Researcher: The antibody Fv covers a surface of ribosomal protein uL23 from Syntrophus aciditrophicus made up of the N-terminal segment, a charged helix with the loop after it, and part of the C-terminal tail.

The target is MTELHQIVKRMLVTEKSTLEKDEKNKYYFEVDRRANKIEIRKAVERLLKVTVDDVHVINIKGKKKRTGRIIGKRRDWKKAVVTLAQGNTIDIYHGV

The starting Fv is VH: EVQLVESGGGLVQPDGSLRLSCAVSGYPLSGYTYSNWIRQAPGKGLEWVASVSYDADPYYNPSVKGRITISRDDSKNTFYLQMNSLRAEDTAVYYCAREVSRFFVISFDVWGQGTLVTVSS VL: DIQLTQSPSSLSASVGDRVTITCRASQSLSSFYGNVLNWYQQKPGKAPKLLIYAASTLQSGVPSRFSGSGSGTDFTLTISSLQPEDFATYYCQQFWSVSATFGQGTKVEIK

Predicted complex (target, then binder):
Amino acid sequence: MTELHQIVKRMLVTEKSTLEKDEKNKYYFEVDRRANKIEIRKAVERLLKVTVDDVHVINIKGKKKRTGRIIGKRRDWKKAVVTLAQGNTIDIYHGV
Amino acid sequence: EVQLVESGGGLVQPDGSLRLSCAVSGYPLSGYTYSNWIRQAPGKGLEWVASVSYDADPYYNPSVKGRITISRDDSKNTFYLQMNSLRAEDTAVYYCAREVSRFFVISFDVWGQGTLVTVSS
Amino acid sequence: DIQLTQSPSSLSASVGDRVTITCRASQSLSSFYGNVLNWYQQKPGKAPKLLIYAASTLQSGVPSRFSGSGSGTDFTLTISSLQPEDFATYYCQQFWSVSATFGQGTKVEIK
């Protein structure tokens, strides 16, 4: 897989992810469901100009939704927890 | 001041070999910057050729894979393009370029002046 | 892979004219943080120069008469008031994947 933006879609910023950034230099991303750890590491390193120590992936099942008599399901997705090497950071509040 | 200077171009026979160099000043290659080669055939557009990462991991345009090797030497702040089995279609000006990422968006912000490679029979 | 098609291939315009160049991608270049499409200017015998990155953000030192717009698959470079020094070829470029590609170029000639 040679895609950059298909692999790493966005950073996830929550109360948990903010604490783990501050304490453990860990960052959370929404990633392509088909991406492996190596592809995720390479994409994060190039897109955000950092060095990555470790990648952990978590498959997230989409939640079911009911609208009247129709049952839908949100898409399954993959979350990556990326640990940056010492001295590397990402500004999780990019922008104003 | 950031500068990239290409060298090593010249006239070469078909099926020959040539090594291009890009000498970098104003920033260290050992940082988190990717280094790139882009070429332009006479009267034609721009074509990306190869990239090398800070940890020397290479990426190639499929059109040149197997004939071209990109490499770097951090002690000389220089990266290279080794070209083998050269063909007429490899005739081009070869540029080196600095790659930058500005929060998920990558561009080539500084370019060298180019070195001409001519492959003639 | 990702193909970029520029229109027109060439144009002639007078000093002071508004010039518009388009770039169409074979797939969407929109990410959560912006459009992964850059514009470069190249004068004859010179290296390319970055004008605009992320579709619409002006590179430092580039005159404000240059602007970029668009999203998804359709992008536009605009020169609001053409100057003699704007005679050049303009390229769009995507970096959605590791295999960056360029448009075929648009040559701007000044009458």

Modeller: Every structure and outcome here is computed, not measured. H: and L: mark the heavy and light chains, each numbered sequentially, and target residues have no prefix. Each variant is compared with the incumbent, the best design so far.

Researcher: In CDR-L3, L:W96 hydrogen-bonds to E3, rests on H5 and pairs its backbone with L4 and H5. What is the expected binding outcome of L:W96Y?

Modeller: Probably much diminished binding. Tyrosine touches H5 and Q6 but loses those hydrogen bonds, suggesting that the larger indole holds the loop in register with the target.

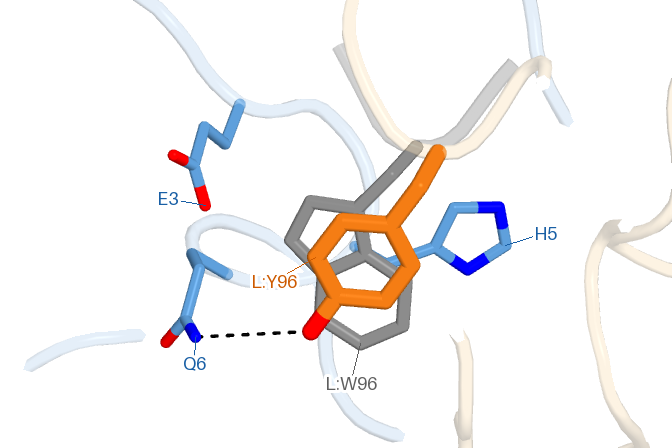
L:W96Y beside E3, H5 and Q6, with the old side chain gray, the new one orange and target residues blue. In every panel, a dashed line is a polar contact in that particular model; the text follows the consensus of the predictions, so the two can differ.

Researcher: In CDR-H3, H:F103 lies against M11, L48 and H94, and H:I106 against R46 and L47. What do H:F103L and H:I106Q together do to affinity?

Modeller: They lower predicted affinity sharply, and no reliable pose emerges. Losing a ring or putting an amide against L47 could each disrupt hydrophobic packing.

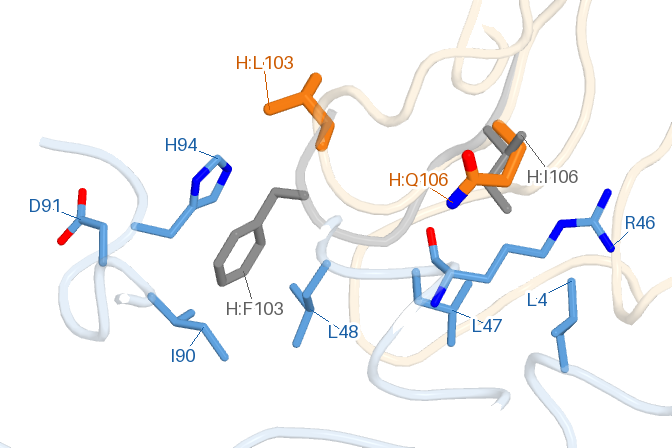
H:F103L and H:I106Q overlaid on the earlier pose, near R46, L47, L48 and H94.

Researcher: H:D55 in CDR-H2 grazes R41, and L:S31 in CDR-L1 touches H5. Would you expect H:D55R with L:S31T to destabilise the complex?

Modeller: No, it is likely stabilised, and this becomes the incumbent. Arginine forms a salt bridge with E45, while threonine stays on H5. The bridge may outweigh repulsion from R41 and the loss of the H:D57 bridge to K42, though neither substitution is tested alone.

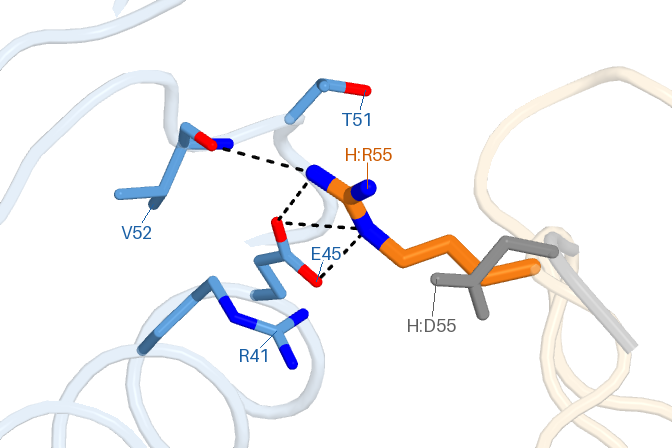
H:D55R with R41, E45, T51 and V52.

Researcher: H:E99 in CDR-H3 forms salt bridges with R46 and K49, while L:S97 only brushes T2, E3 and L4. Would H:E99D with L:S97V strengthen the grip?

Modeller: No, the modelled grip is far weaker, with the binder's placement uncertain. Aspartate may be too short for those bridges, or valine may distort CDR-L3.

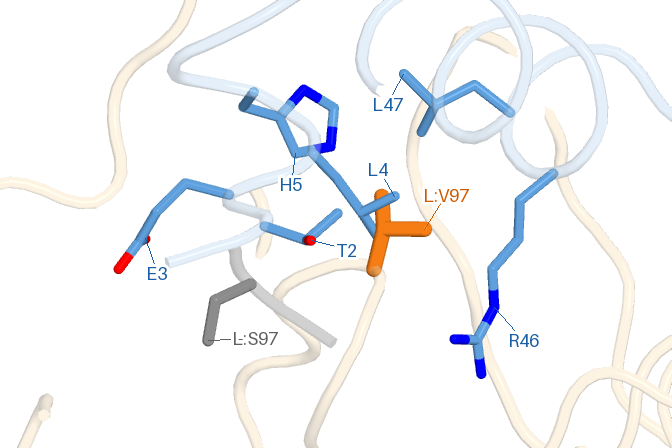
L:S97V overlaid on the earlier pose, near T2, E3, L4 and H5.

Researcher: H:Y34 in CDR-H1 leans on R46, and L:V98 on L4. Do H:Y34Q and L:V98L improve recognition?

Modeller: No, predicted recognition is about the same, so the incumbent stays. Glutamine still meets R46, and leucine also reaches M1, T2 and R46. Contacts lost elsewhere, including L:Y33 with I92, may offset that.

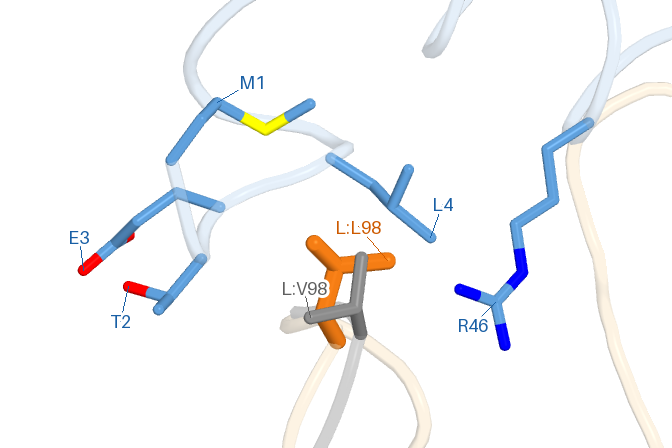
L:V98L with M1, T2, L4 and R46.

Researcher: Should H:I106L alone, at the position against R46 and L47, be considered a gain-of-binding variant?

Modeller: Yes, it is predicted to gain binding and is carried forward. Leucine keeps the same partners, while H:F103 and H:F104 now reach M11. Moving the branch point perhaps lets the loop settle better.

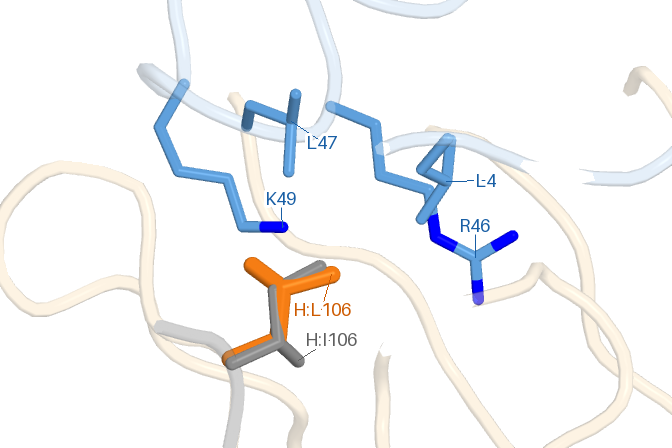
H:I106L with L4, R46, L47 and K49.

Researcher: H:F104 nestles among H5, V8, M11, F29, L47 and L48, making backbone hydrogen bonds to H5 and L47. What outcome do you expect from H:F104I?

Modeller: Probably unchanged binding, and it is not kept. Isoleucine retains the H5 bond and packing on H5, L47 and L48. That core apparently suffices without the ring's longer reach.

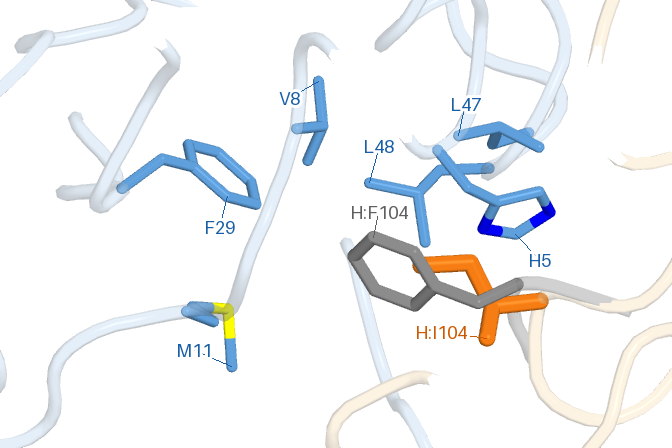
H:F104I with H5, V8, M11, F29, L47 and L48.

Researcher: L:Y33 lies along R10 and hydrogen-bonds to the M11 backbone, and H:F103 sits on M11, L48 and H94. What do H:F103Q and L:Y33D do to affinity?

Modeller: They lower it in the prediction. Neither new residue holds a lasting contact, so these smaller polar groups seem poor replacements for the rings around M11.

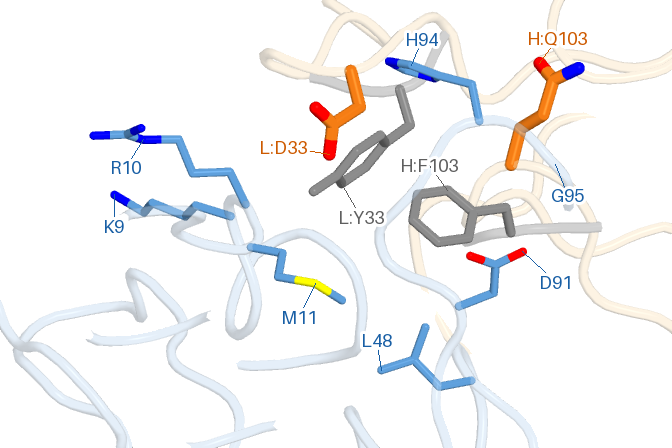
H:F103Q and L:Y33D near R10, M11, L48 and H94.

Researcher: H:N36 scarcely reaches R46, and L:V36 touches H5. Would H:N36W with L:V36Y destabilise the complex?

Modeller: Yes, it is likely much destabilised. Each keeps its partner, but H:E99 loses its K49 bridge and H:L106 leaves R46. The extra bulk plausibly displaces neighbouring side chains.

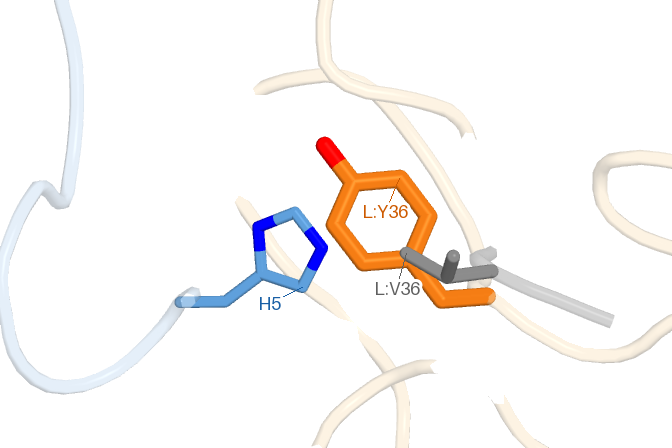
L:V36Y beside H5.

Researcher: H:E99 bridges R46 and K49, and H:V100 skims K49. Would H:E99H with H:V100F tighten the grip?

Modeller: No, the computed grip weakens greatly, and no dependable pose is found. Histidine removes the negative charge facing this basic pair, though phenylalanine could also crowd the loop.

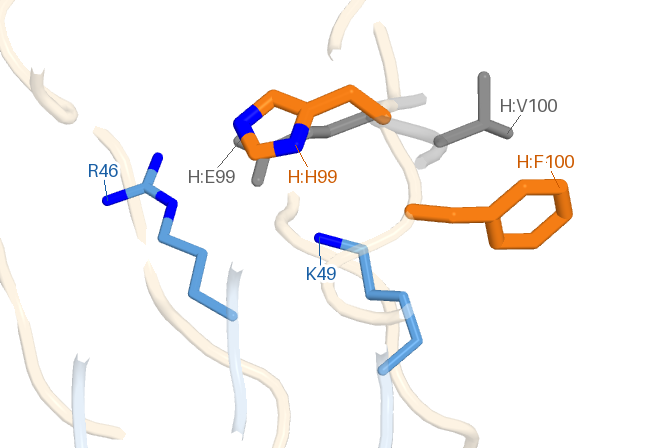
H:E99H and H:V100F overlaid on the earlier pose, near R46 and K49.

Researcher: H:S101 hydrogen-bonds to the L47 backbone and touches K49. Does H:S101W improve recognition?

Modeller: No, predicted recognition worsens greatly. Tryptophan lies on L48 and K49, but the L47 bond disappears, as does the one from H:Y54 to E45. A small hydroxyl seems better suited to the exposed backbone at this helix end.

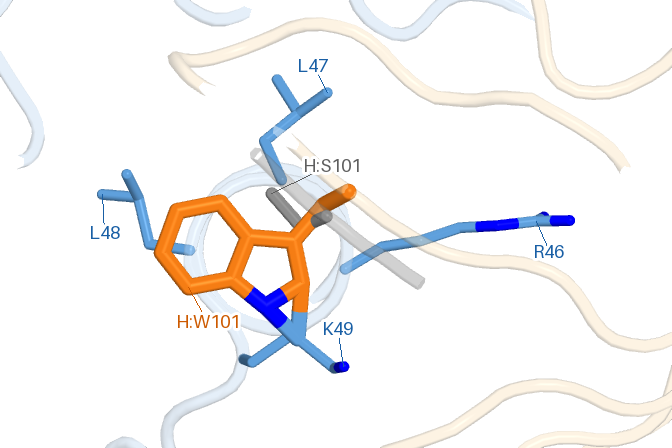
H:S101W with R46, L47, L48 and K49.

Researcher: Is L:Y33E, replacing the ring that meets R10 and the M11 backbone, a gain-of-binding variant?

Modeller: No, it is predicted to lose binding. Like aspartate, glutamate finds no stable partner despite the nearby R10. Opposite charge evidently cannot replace tyrosine's packing and hydrogen bond.

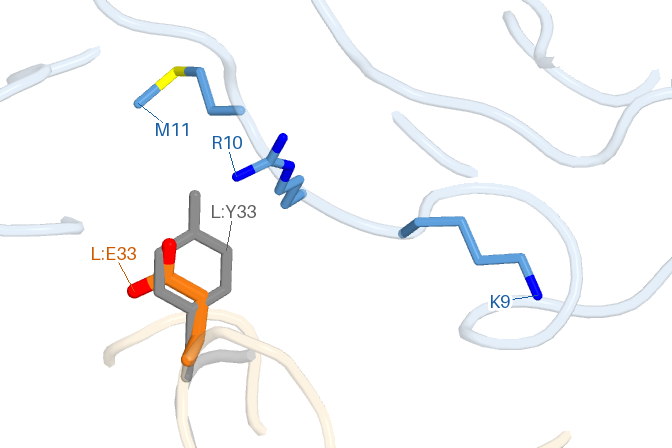
L:Y33E near K9, R10 and M11.

Researcher: H:Y34 rests on R46, and H:F103 on M11, L48 and H94. What is the expected outcome of H:Y34D with H:F103W?

Modeller: Probably improved binding, making this the incumbent. Aspartate stays against R46 and adds a salt bridge with K49, while tryptophan trades L48 for I90 and D91. Either the charge match or the broader ring could be responsible.

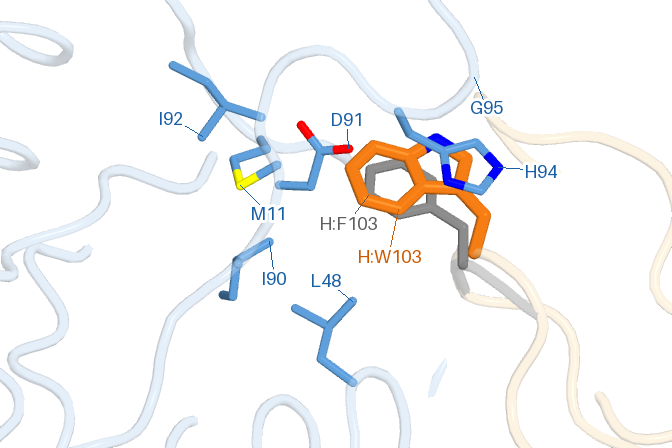
H:F103W with M11, L48, I90, D91 and H94.

Researcher: H:E99 still pairs with R46 and K49, and L:F32 lies on R10. What do H:E99S and L:F32L do to affinity?

Modeller: Modelled affinity falls steeply. Leucine keeps R10, but serine hardly reaches K49, even as H:D34 picks up a bridge to R46. Every variant replacing H:E99 so far fares badly, which implicates the glutamate, although each carries another substitution.

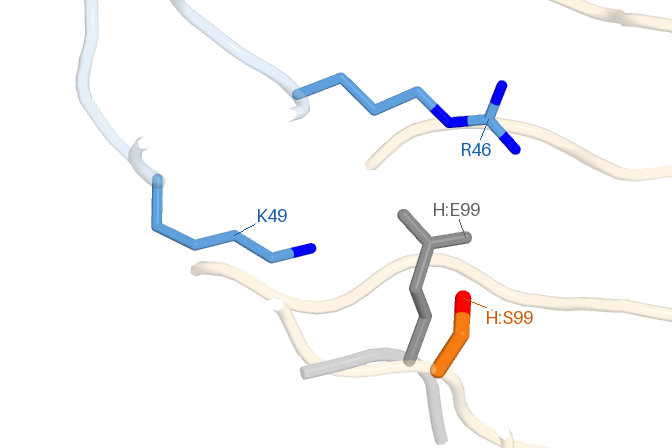
H:E99S near R46 and K49.

Researcher: H:Y32 covers K49 and V50, with L:F32 still on R10. Would H:Y32H with L:F32Y destabilise the complex?

Modeller: No, stability likely stays about the same, and the incumbent remains. Histidine keeps that packing and hydrogen-bonds to T51 and N88, while tyrosine stays on R10. The new bonds may merely replace bonds to water.

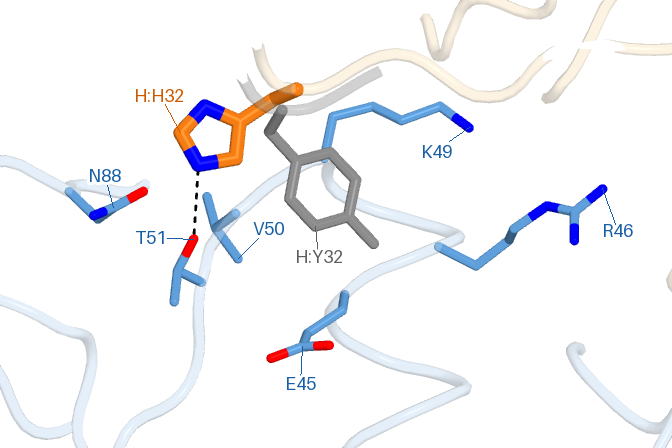
H:Y32H with K49, V50, T51 and N88.

Researcher: Would H:Y32K, at that same spot over K49 and V50, strengthen the grip?

Modeller: No, predicted binding stays roughly where it is, and the tyrosine is retained. Lysine touches only K49, while H:D34 gains a bridge to R46. The position appears tolerant even of like charge.

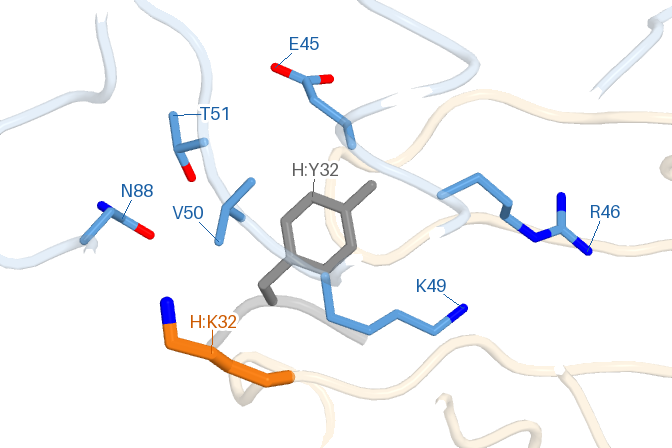
H:Y32K near K49, V50 and T51.

Researcher: H:Y32 meets K49 and V50, and H:W103 spans M11, I90, D91 and H94. Do H:Y32P and H:W103F improve recognition?

Modeller: No, computed recognition is essentially unaffected. Proline keeps K49, and phenylalanine returns to M11, L48 and H94. Either ring seems to serve, hinting that H:D34 matters more to the earlier gain, though the proline clouds that comparison.

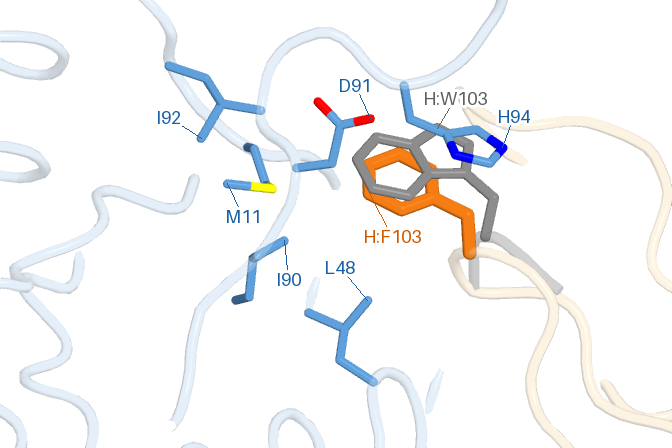
H:W103F with M11, L48, I90, D91 and H94.

Researcher: Which design is best overall?

Modeller: The incumbent, carrying H:Y34D, H:D55R, H:F103W, H:I106L and L:S31T. It has a confidently modelled interface and is predicted to bind far better than the start.

Its sequence is VH: EVQLVESGGGLVQPDGSLRLSCAVSGYPLSGYTDSNWIRQAPGKGLEWVASVSYRADPYYNPSVKGRITISRDDSKNTFYLQMNSLRAEDTAVYYCAREVSRWFVLSFDVWGQGTLVTVSS VL: DIQLTQSPSSLSASVGDRVTITCRASQSLSTFYGNVLNWYQQKPGKAPKLLIYAASTLQSGVPSRFSGSGSGTDFTLTISSLQPEDFATYYCQQFWSVSATFGQGTKVEIK

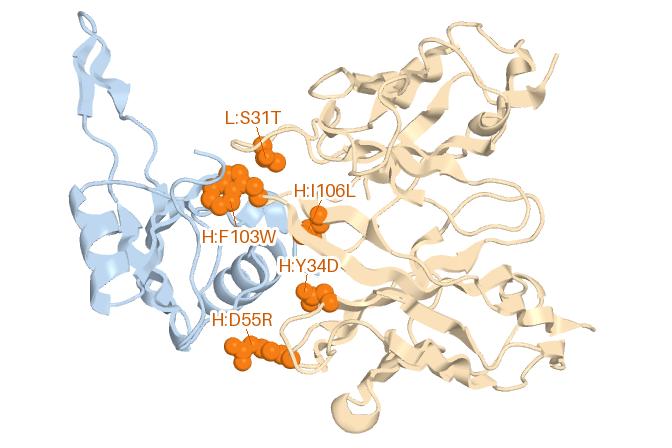
The final complex, with the target pale blue, the binder pale orange and side chains that differ from the start as orange spheres.

Researcher: What does this target want from a binder?

Modeller: The predictions favor matched charges along the helix and the loop after it: glutamate at H:99 and aspartate at H:34 facing R46 and K49, and arginine at H:55 reaching E45. On the hydrophobic patch around M11, L47 and L48, they favor an aromatic at H:103, phenylalanine or isoleucine at H:104, and leucine at H:106. Hydrogen bonds to the target's backbone also seem to matter, with serine at H:101, tyrosine at L:33 and tryptophan at L:96 preferred. H:32 accepts varied side chains.

They disfavor acids at L:33, bulk at H:101, and large rings at H:36 and L:36 together, and they suggest leaving H:E99 in place.